# Side-chain requirements of a nanobody designed against a Pseudomonadaceae DNA-binding protein

The surface covered by the binder lay mainly along the C-terminal stretch of a DNA-binding protein from Pseudomonadaceae, where a helix gives way to a tail rich in aspartate, proline and serine. It also took in part of a helix near the N-terminus. Everything said here about binding derives from computed structures and outcomes, not from measurement.

The target sequence was: MQTAGDRARAFIKRLGPEKASELGGGNHDRWRSVSKGAVRVSTEEIDVLVKAYPQYAFWLACGQIAPEIGQTSPAYDDTHPDLSPSSAE

The starting binder, a nanobody of 121 residues, was: EVQLLESGGGLVQPGGSLRLSCAASGFTVKDYYMSWVRQAPGKGPEWVSGILKDDGSTYYADSVKGRFTISRDNSKNTLYLQMNSLRAEDTAVYYCARAKEKHLAGRSAYRGQGTLVTVSS

Here is the predicted structure of the unmutated complex.
């Protein structure tokens, strides 16, 4: 069973440790270590992610989504695109 | 300026193969979530396949698993979709899509003009 820490780590890998440390105001080495699995995800990292991506709060905590109320996951968003033409000019 | 140019579509018989290309400019393909999304006549968009930024993990809709392969060539800044064992139900306009920002998931995405794939005997 995937845990909240597992979901958060997967999301941190997706963001990259540089972006994650920008969100948290700090320690790039910590975020890199979490991304690589060298240390466990803490509630501090989850708090940073939820504040930056409130649409993923339910997924991070519970592993579930509720799109009808705007609670999704990165995987859900990837597979439910709303497309815009790239050449708008 | 972000540009996405799909190519490689055409008419093909069931069981055949095609390789779609998406030439990207104005950004580096590996820095973004990239995907292929198709739209059959009279239907809404259907996500087909995606490739994550950086590590390049790939994902597929159940309807295409085992038949389609998404890939990218970073030296050419190009995304590909290899389509094998094509079926009539694969007939659609295929769009290359890029997440609007580097760190966003693919819900809000840019697309090109599309390339038409027709699978007919």
């Amino acid at each position: 069973m995937q845990t909240a820490g597992d979901r958060a780590r997967a999301f941190i890998k997706r963001l990259g440790p540089e972006k994650a440390s920008e969100l948290g105001g700090g320690n790039h080495d910590r975020w890199r270590s979490v991304s690589k699995g060298a240390v466990r995800v803490s509630t501090e990292e989850i708090d940073v992610l939820v504040k930056a991506y409130p649409q993923y709060a339910f997924w991070l905590a519970c592993g579930q989504i509720a799109p009808e109320i705007g609670q999704t996951s990165p995987a859900y968003d990837d597979t439910h695109p709303d497309l815009s033409p790239s050449s708008a000019e | 300026e972000v540009q996405l140019l799909e190519s490689g579509g055409g008419l093909v018989q069931p069981g055949g193969s095609l390789r779609l290309s998406c030439a990207a400019s104005g950004f580096t393909v590996k820095d973004y979530y990239m995907s292929w999304v198709r739209q059959a006549p009279g239907k809404g968009p259907e996500w087909v396949s995606g490739i994550l930024k950086d590590d390049g993990s790939t994902y597929y809709a159940d309807s295409v698993k085992g038949r389609f392969t998404i890939s990218r060539d970073n030296s050419k800044n190009t995304l590909y979709l290899q389509m094998n064992s094509l079926r009539a139900e694969d007939t659609a306009v295929y769009y290359c899509a890029r997440a609007k920002e580097k760190h966003l998931a693919g819900r809000s995405a840019y697309r090109g003009q599309g390339t038409l794939v027709t699978v007919s005997s």

Residues were numbered sequentially along each chain, not by an antibody scheme. In the starting model, the binder's CDR3 loop ran alongside the target's tail and made backbone hydrogen bonds with it, while framework residues V37 and W47 lay against target T79, P81 and L83. In each round, a script applied one or more swaps to the best design so far, termed the parent.

1. The swap K30->S shortened a CDR1 lysine that had no stable contact with the target. The variant's predicted affinity sank below the parent's, and the swap was dropped. No reliable pose was obtained, a result that the contacts did not explain.

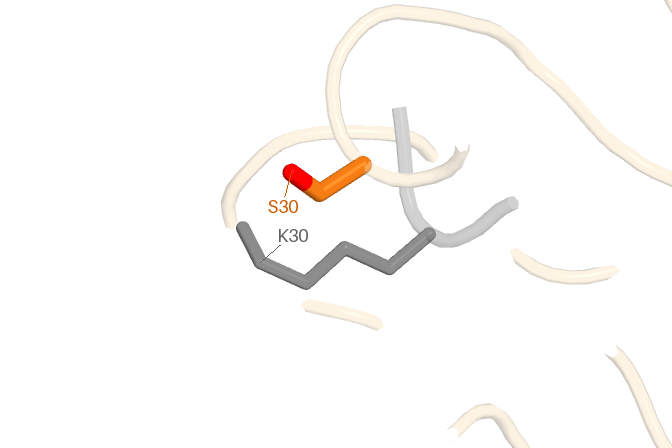
The K30->S site, with the old side chain gray and the new one orange; target residues, blue in close-ups, were too distant to be drawn. Here and below, any dashes link polar atoms that lie close in one sampled model; only those that persist from model to model count as bonds in the text.

2. In CDR1, Y33->S removed a ring that rested on target D78. Predicted affinity was compromised, and the parent stood. The serine variant could not be placed with confidence, possibly because so short a side chain could not reach the aspartate.

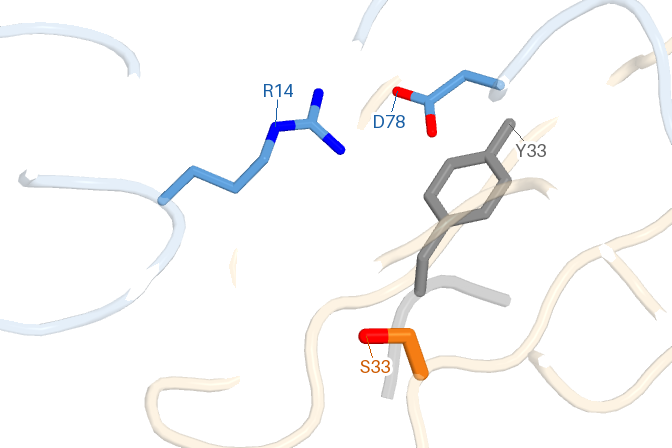
The Y33->S swap beside target R14 and D78.

3. At the same position, Y33->K exchanged the ring lying on target D78 for a long, positively charged side chain. In terms of predicted binding, this was an improvement, and the variant became the parent. The lysine kept the packing on D78 and added a salt bridge to it, the likely source of the gain. Elsewhere, binder W47 replaced V37 against target P81, and binder H103 and L104 gained hydrogen bonds to target Y53 and R14, respectively. Those from binder K100 to target S84 and from H103 to target L15 were lost.

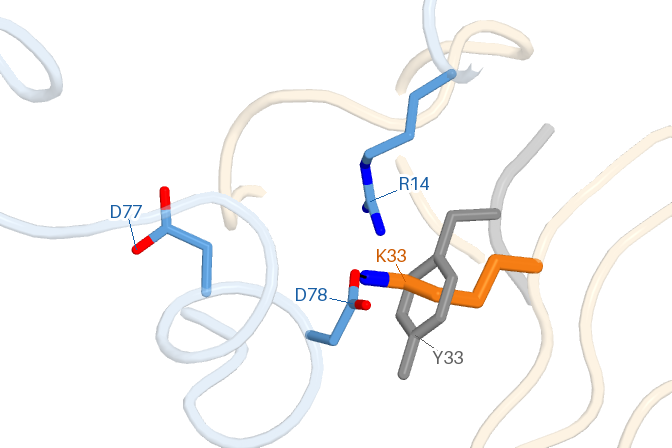
The Y33->K swap with target R14, D77 and D78.

4. The combination K33->Y/K53->A/S108->L gave up the salt bridge to target D78, removed a CDR2 lysine with no steady contact, and enlarged a CDR3 serine that grazed target D82. Its computed effect was to improve binding, and all three swaps were carried forward. Y33 packed against D78 and hydrogen-bonded to its backbone, A53 made no steady contact, and L108 still only brushed D82. Binder H103 lost its contacts with target K19 and Y53, and binder L104 its bond to target R14. Since tyrosine had ranked below lysine in round 3, the gain probably involved one or both of the other swaps, although the contacts did not show how.

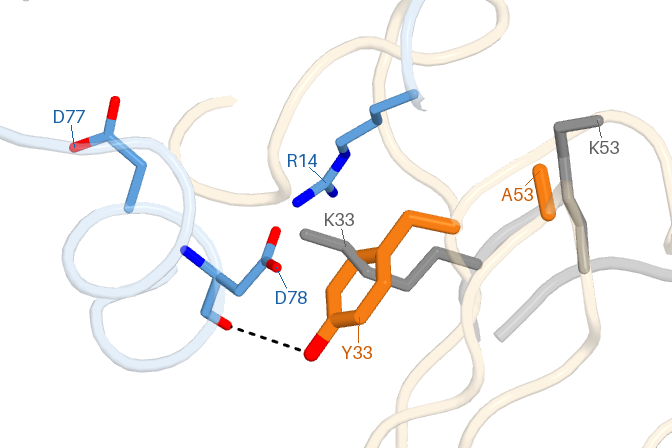
The K33->Y and K53->A swaps with target R14, D77 and D78.

5. Three CDR3 positions changed in H103->Y/A105->R/G106->K. H103 had lain against target R14 and L15 and bonded to the R14 backbone, A105 had touched target P74, and the G106 backbone had bonded to target D78. The resulting binder was predicted to grip far less firmly than the parent and was discarded. It had no dependable pose. Added bulk may have outweighed any attraction to the nearby aspartates, but no single swap could be blamed.

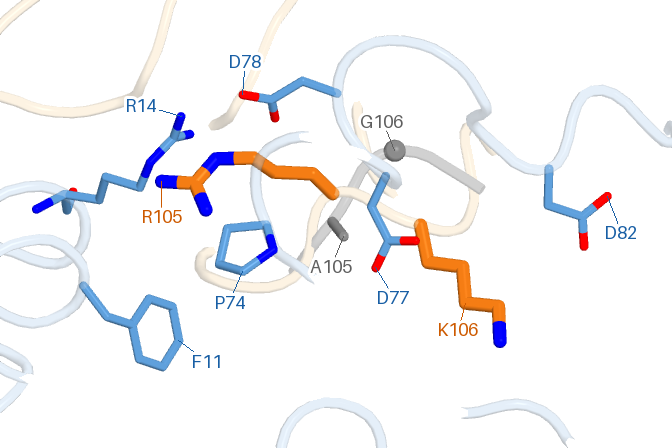
The A105->R and G106->K swaps among target F11, R14, P74, D77, D78 and D82, with the old binder laid onto the new pose.

6. The swap A105->S added a hydroxyl to the CDR3 alanine that touched target P74. Predicted affinity rose above the parent's, and this variant took its place. S105 packed against target D77 and D78, hydrogen-bonding to both backbones and to the D78 side chain. The pose shifted, and binder H103 lost its packing on target L15. In the new arrangement, the backbones of binder G106 and L108 both paired with that of target D82. Serine probably suited this acidic helix end because it offered a hydrogen-bond donor with little extra bulk.

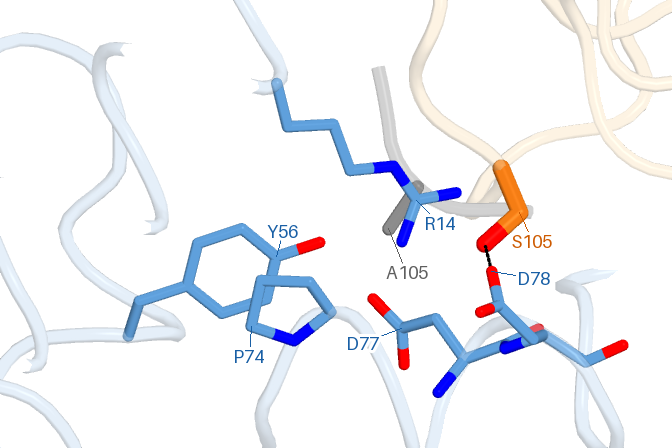
The A105->S swap with target R14, Y56, P74, D77 and D78.

7. In G106->F/R107->K/A109->W, the swaps fell on the glycine paired with target D82, an arginine that lay on D82 and bonded to the backbone of target P85, and an alanine without a lasting contact. Predicted affinity was severely compromised, so the parent was kept. No trustworthy pose emerged. Two large rings may have disturbed the path of CDR3 along the tail, although their effects could not be separated from the loss of the arginine.

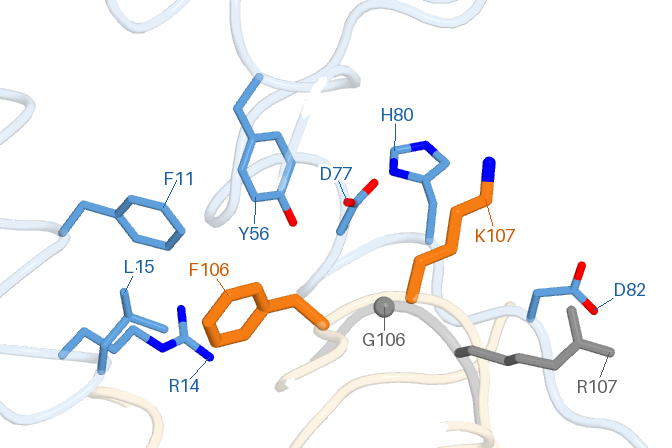
The G106->F and R107->K swaps with target F11, R14, L15, Y56, D77, H80 and D82.

8. The swap Y110->F removed the hydroxyl from a CDR3 tyrosine that had no steady target contact in the parent. For modelled binding, this was neither a clear gain nor a clear loss, and the tyrosine stayed. Phenylalanine likewise made no lasting contact, and the hydroxyl appeared dispensable.

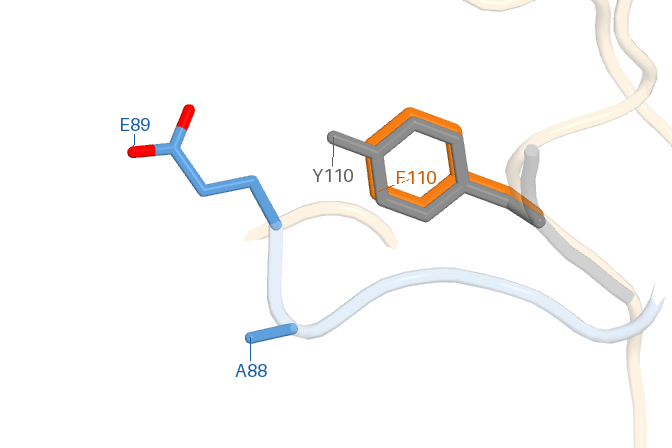
The Y110->F swap near target A88 and E89.

9. With G106->S, a small side chain was added where the CDR3 backbone bonded to that of target D82. The effect on predicted binding was to reduce it sharply, and the swap was rejected. The complex could not be modelled with confidence. Glycine fits tight spaces and adopts backbone angles unfavorable to other residues, and either property could explain why even serine was poorly tolerated.

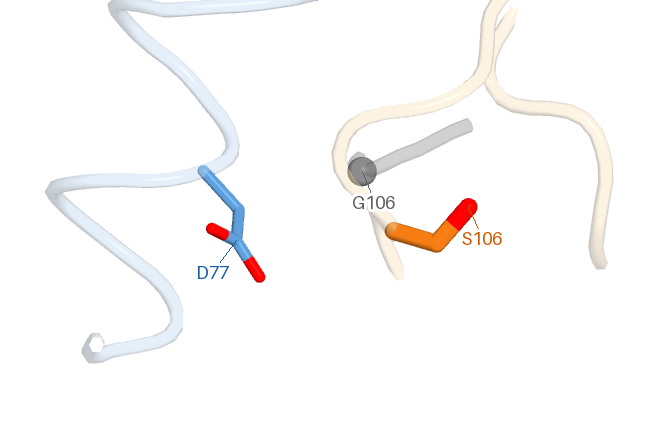
The G106->S swap near target D77.

10. The swap H103->Q replaced a CDR3 histidine that hydrogen-bonded to target R14 through its own backbone. It yielded a binder expected to hold the target much less firmly, and the parent remained. No reliable pose was found. Because glutamine could in principle make the same backbone bond, that contact did not explain the loss; the ring may have helped to shape the loop.

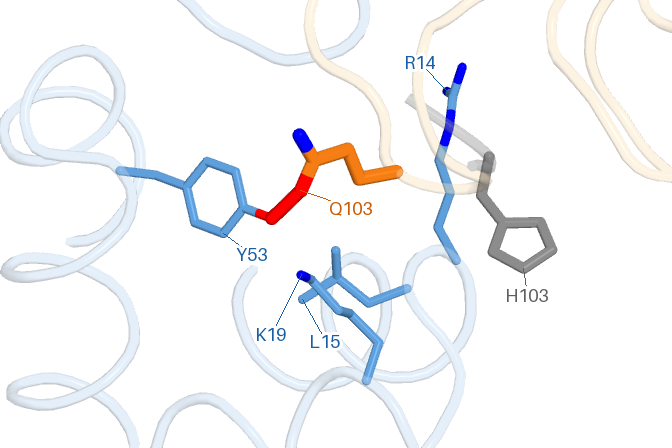
The H103->Q swap with target R14, L15, K19 and Y53.

11. In Y110->L, a branched aliphatic side chain replaced the tyrosine that lacked a steady target contact. Computed affinity fell far below the parent's, and the swap was not kept. L110 packed against target S86 in a shifted pose. Binder S105 gained contacts with target Y56 and P74, and binder G106 with target D78, but binder Y33 came away from target P81, and framework P45 and W47 from target L83. As phenylalanine had been tolerated, an aromatic ring here probably supported the loop arrangement that kept the tail against the framework.

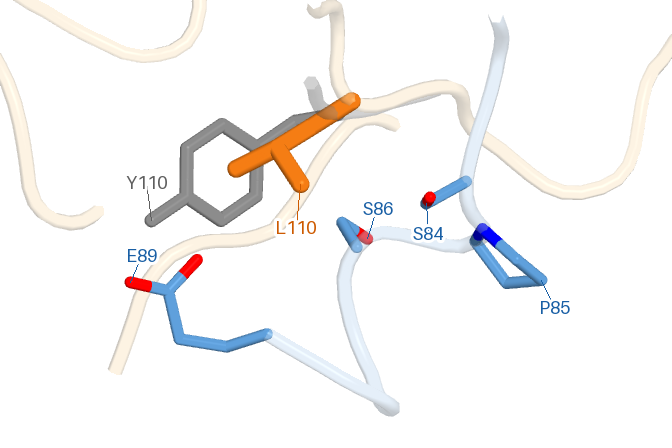
The Y110->L swap with target S84, P85, S86 and E89, the old binder laid onto the new pose.

12. The set L104->D/G106->S/R107->L altered a CDR3 leucine nestled among target F11, R14, L15 and Y53, together with the glycine paired with target D82 and the arginine contacting target D82 and P85. Modelled affinity was heavily compromised, and the parent was retained. The variant's placement was uncertain. G106->S had been very costly alone, so this round said little about the other two swaps.

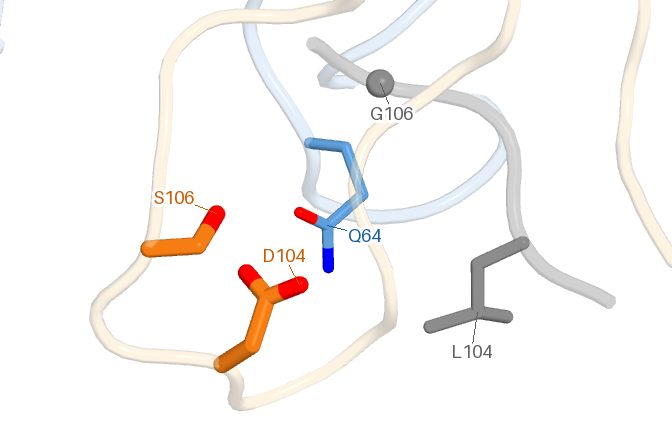
The L104->D and G106->S swaps near target Q64, with the old binder laid onto the new pose.

13. Made alone, L104->D put a short acidic side chain in place of the leucine lying on target F11, R14, L15 and Y53. In terms of predicted binding, this was a large step backward, and the leucine stayed. The model gave no convincing pose. Despite its arginine, the patch is largely nonpolar, and burying a carboxylate there would probably cost both hydration and hydrophobic packing.

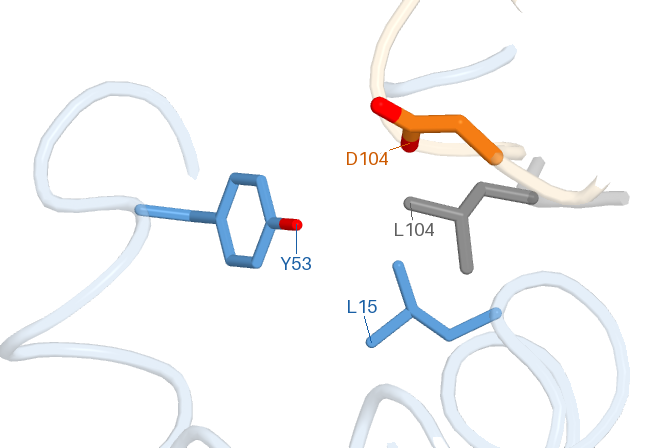
The L104->D swap with target L15 and Y53, the old binder laid onto the new pose.

14. The combination Y33->R/R107->G/L108->T spanned CDR1 and CDR3. Y33 had engaged target D78 and P81, R107 had contacted target D82 and P85, and L108 had covered target P81 and L83 while pairing with the D82 backbone. Together the swaps greatly reduced computed binding, and none was kept. R33 only skimmed target D77 and P81, G107 scarcely met D82, and T108 bonded to the D82 backbone without the leucine's packing. Binder P45, W47 and Y59 also lost contact with target L83, T79 and D78, respectively. The decline probably reflected this broad loss of packing, which could not be assigned to one swap.

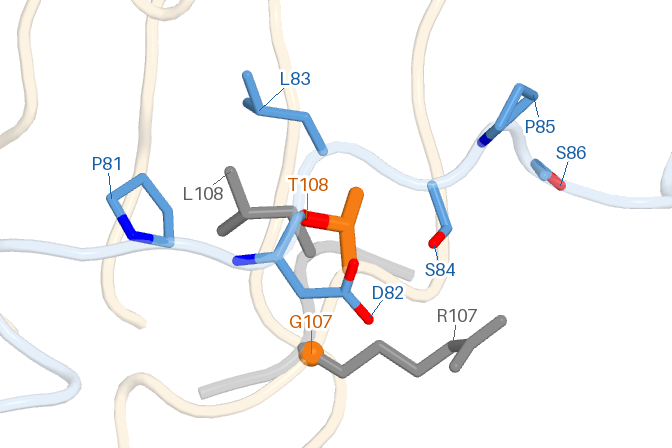
The R107->G and L108->T swaps along target P81 to S86.

15. In CDR3, E101->Y replaced a glutamate that lay against target Y53 and hydrogen-bonded to it. The resulting binder was predicted to grip far less firmly, leaving the parent in place. The new tyrosine found no steady partner on the target. A carboxylate is a good acceptor for a phenolic hydroxyl, and the bulkier ring presumably could not reproduce that geometry.

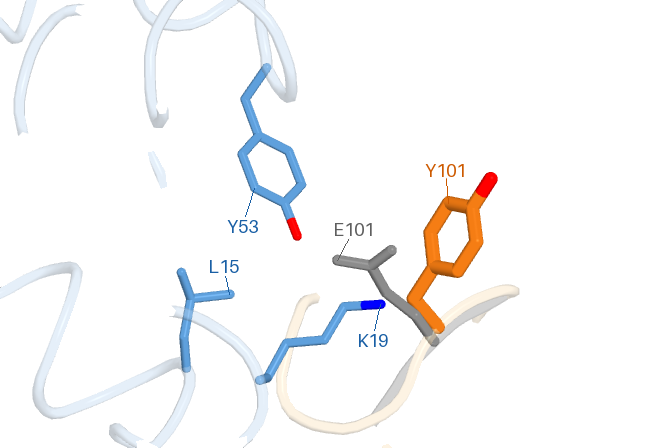
The E101->Y swap with target L15, K19 and Y53.

16. The swap Y33->T shortened the CDR1 residue that packed against target D78 and P81 and bonded to the D78 backbone. Predicted affinity dropped far below the parent's, and tyrosine was retained. Threonine made no lasting contact, and binder S105 lost its bonds to the backbones of target D77 and D78. As with serine in round 2, insufficient reach was the likely cause, and here the effect appeared to spread to CDR3.

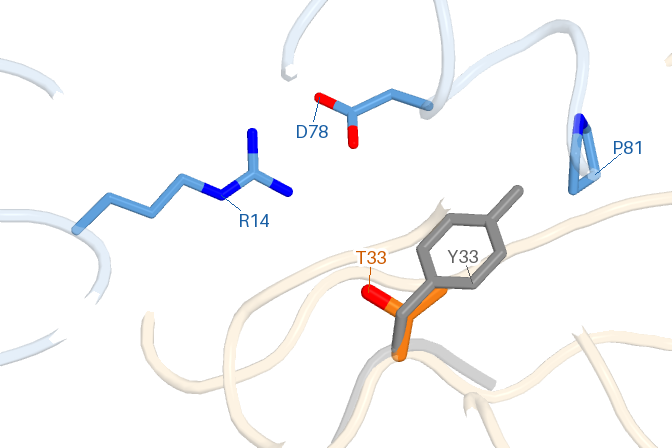
The Y33->T swap with target R14, D78 and P81.

17. With L104->E, a longer acidic residue than in round 13 replaced the leucine among target F11, R14, L15 and Y53. Expected affinity was severely compromised, and the parent stood. The glutamate made no stable contact, even with R14. Binder E101 also parted from target Y53, and binder S105 lost its bond to the backbone of target D77. The similar outcomes for both acids suggested that this patch called for a nonpolar side chain.

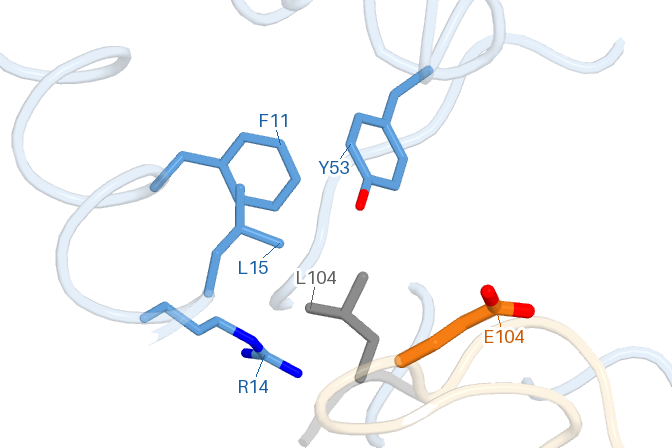
The L104->E swap with target F11, R14, L15 and Y53.

18. The swap R107->P replaced the CDR3 arginine that rested on target D82 and bonded to the backbone of target P85. For predicted binding, it was a major step backward and was not adopted. Proline only grazed D82 and made no bond to P85. It lacks the reach, charge and donor groups of arginine and also restricts the backbone, any of which may have contributed.

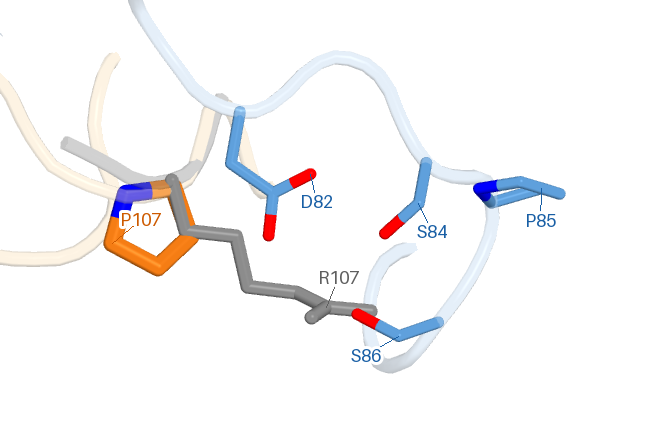
The R107->P swap with target D82, S84, P85 and S86.

The best design overall was the parent established in round 6. It differed from the start by K53->A/A105->S/S108->L, ranked far above it in predicted binding, and had a confidently modelled interface.

Its sequence was: EVQLLESGGGLVQPGGSLRLSCAASGFTVKDYYMSWVRQAPGKGPEWVSGILADDGSTYYADSVKGRFTISRDNSKNTLYLQMNSLRAEDTAVYYCARAKEKHLSGRLAYRGQGTLVTVSS

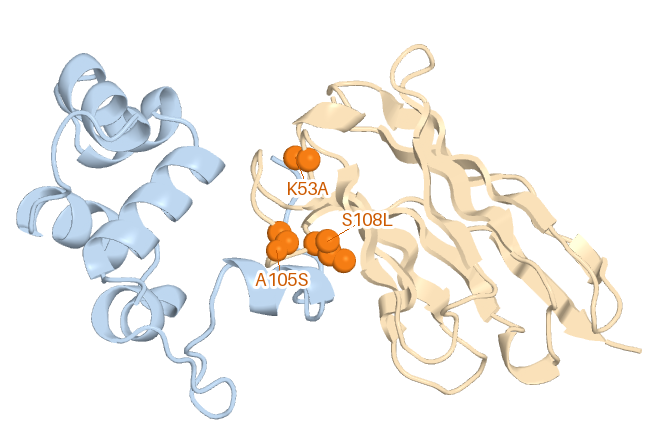
The whole final complex, with the target pale blue, the binder pale orange and the side chains that differ from the start as orange spheres.

Taken together, the predictions favored a binder that engaged three parts of this target. At the patch formed by target F11, R14, L15 and Y53, they favored hydrophobic leucine at binder position 104, supported by glutamate at 101 as a hydrogen-bond partner for Y53 and by histidine at 103. At target D77 and D78, they favored a small donor, serine, at binder position 105, and a side chain at 33 long enough to reach D78. Tyrosine filled that role in the best design, although lysine had outranked it in the starting background. Along the tail, from target P81 to P85, the favored arrangement paired the backbones of binder G106 and L108 with target D82 and extended binder R107 to P85. Binder L108 and framework V37, P45 and W47 supplied a nonpolar bed for target L83, while CDR2 residues L52 and Y59 lay on target D78; these framework and CDR2 contacts were not tested by swaps.

The predictions disfavored acids at binder position 104, short side chains at 33, even a small side chain at 106, proline at 107, tyrosine at 101 and glutamine at 103. They also counselled care with residues that made no steady target contact, since lysine was preferred to serine at binder position 30, and an aromatic ring to leucine at 110.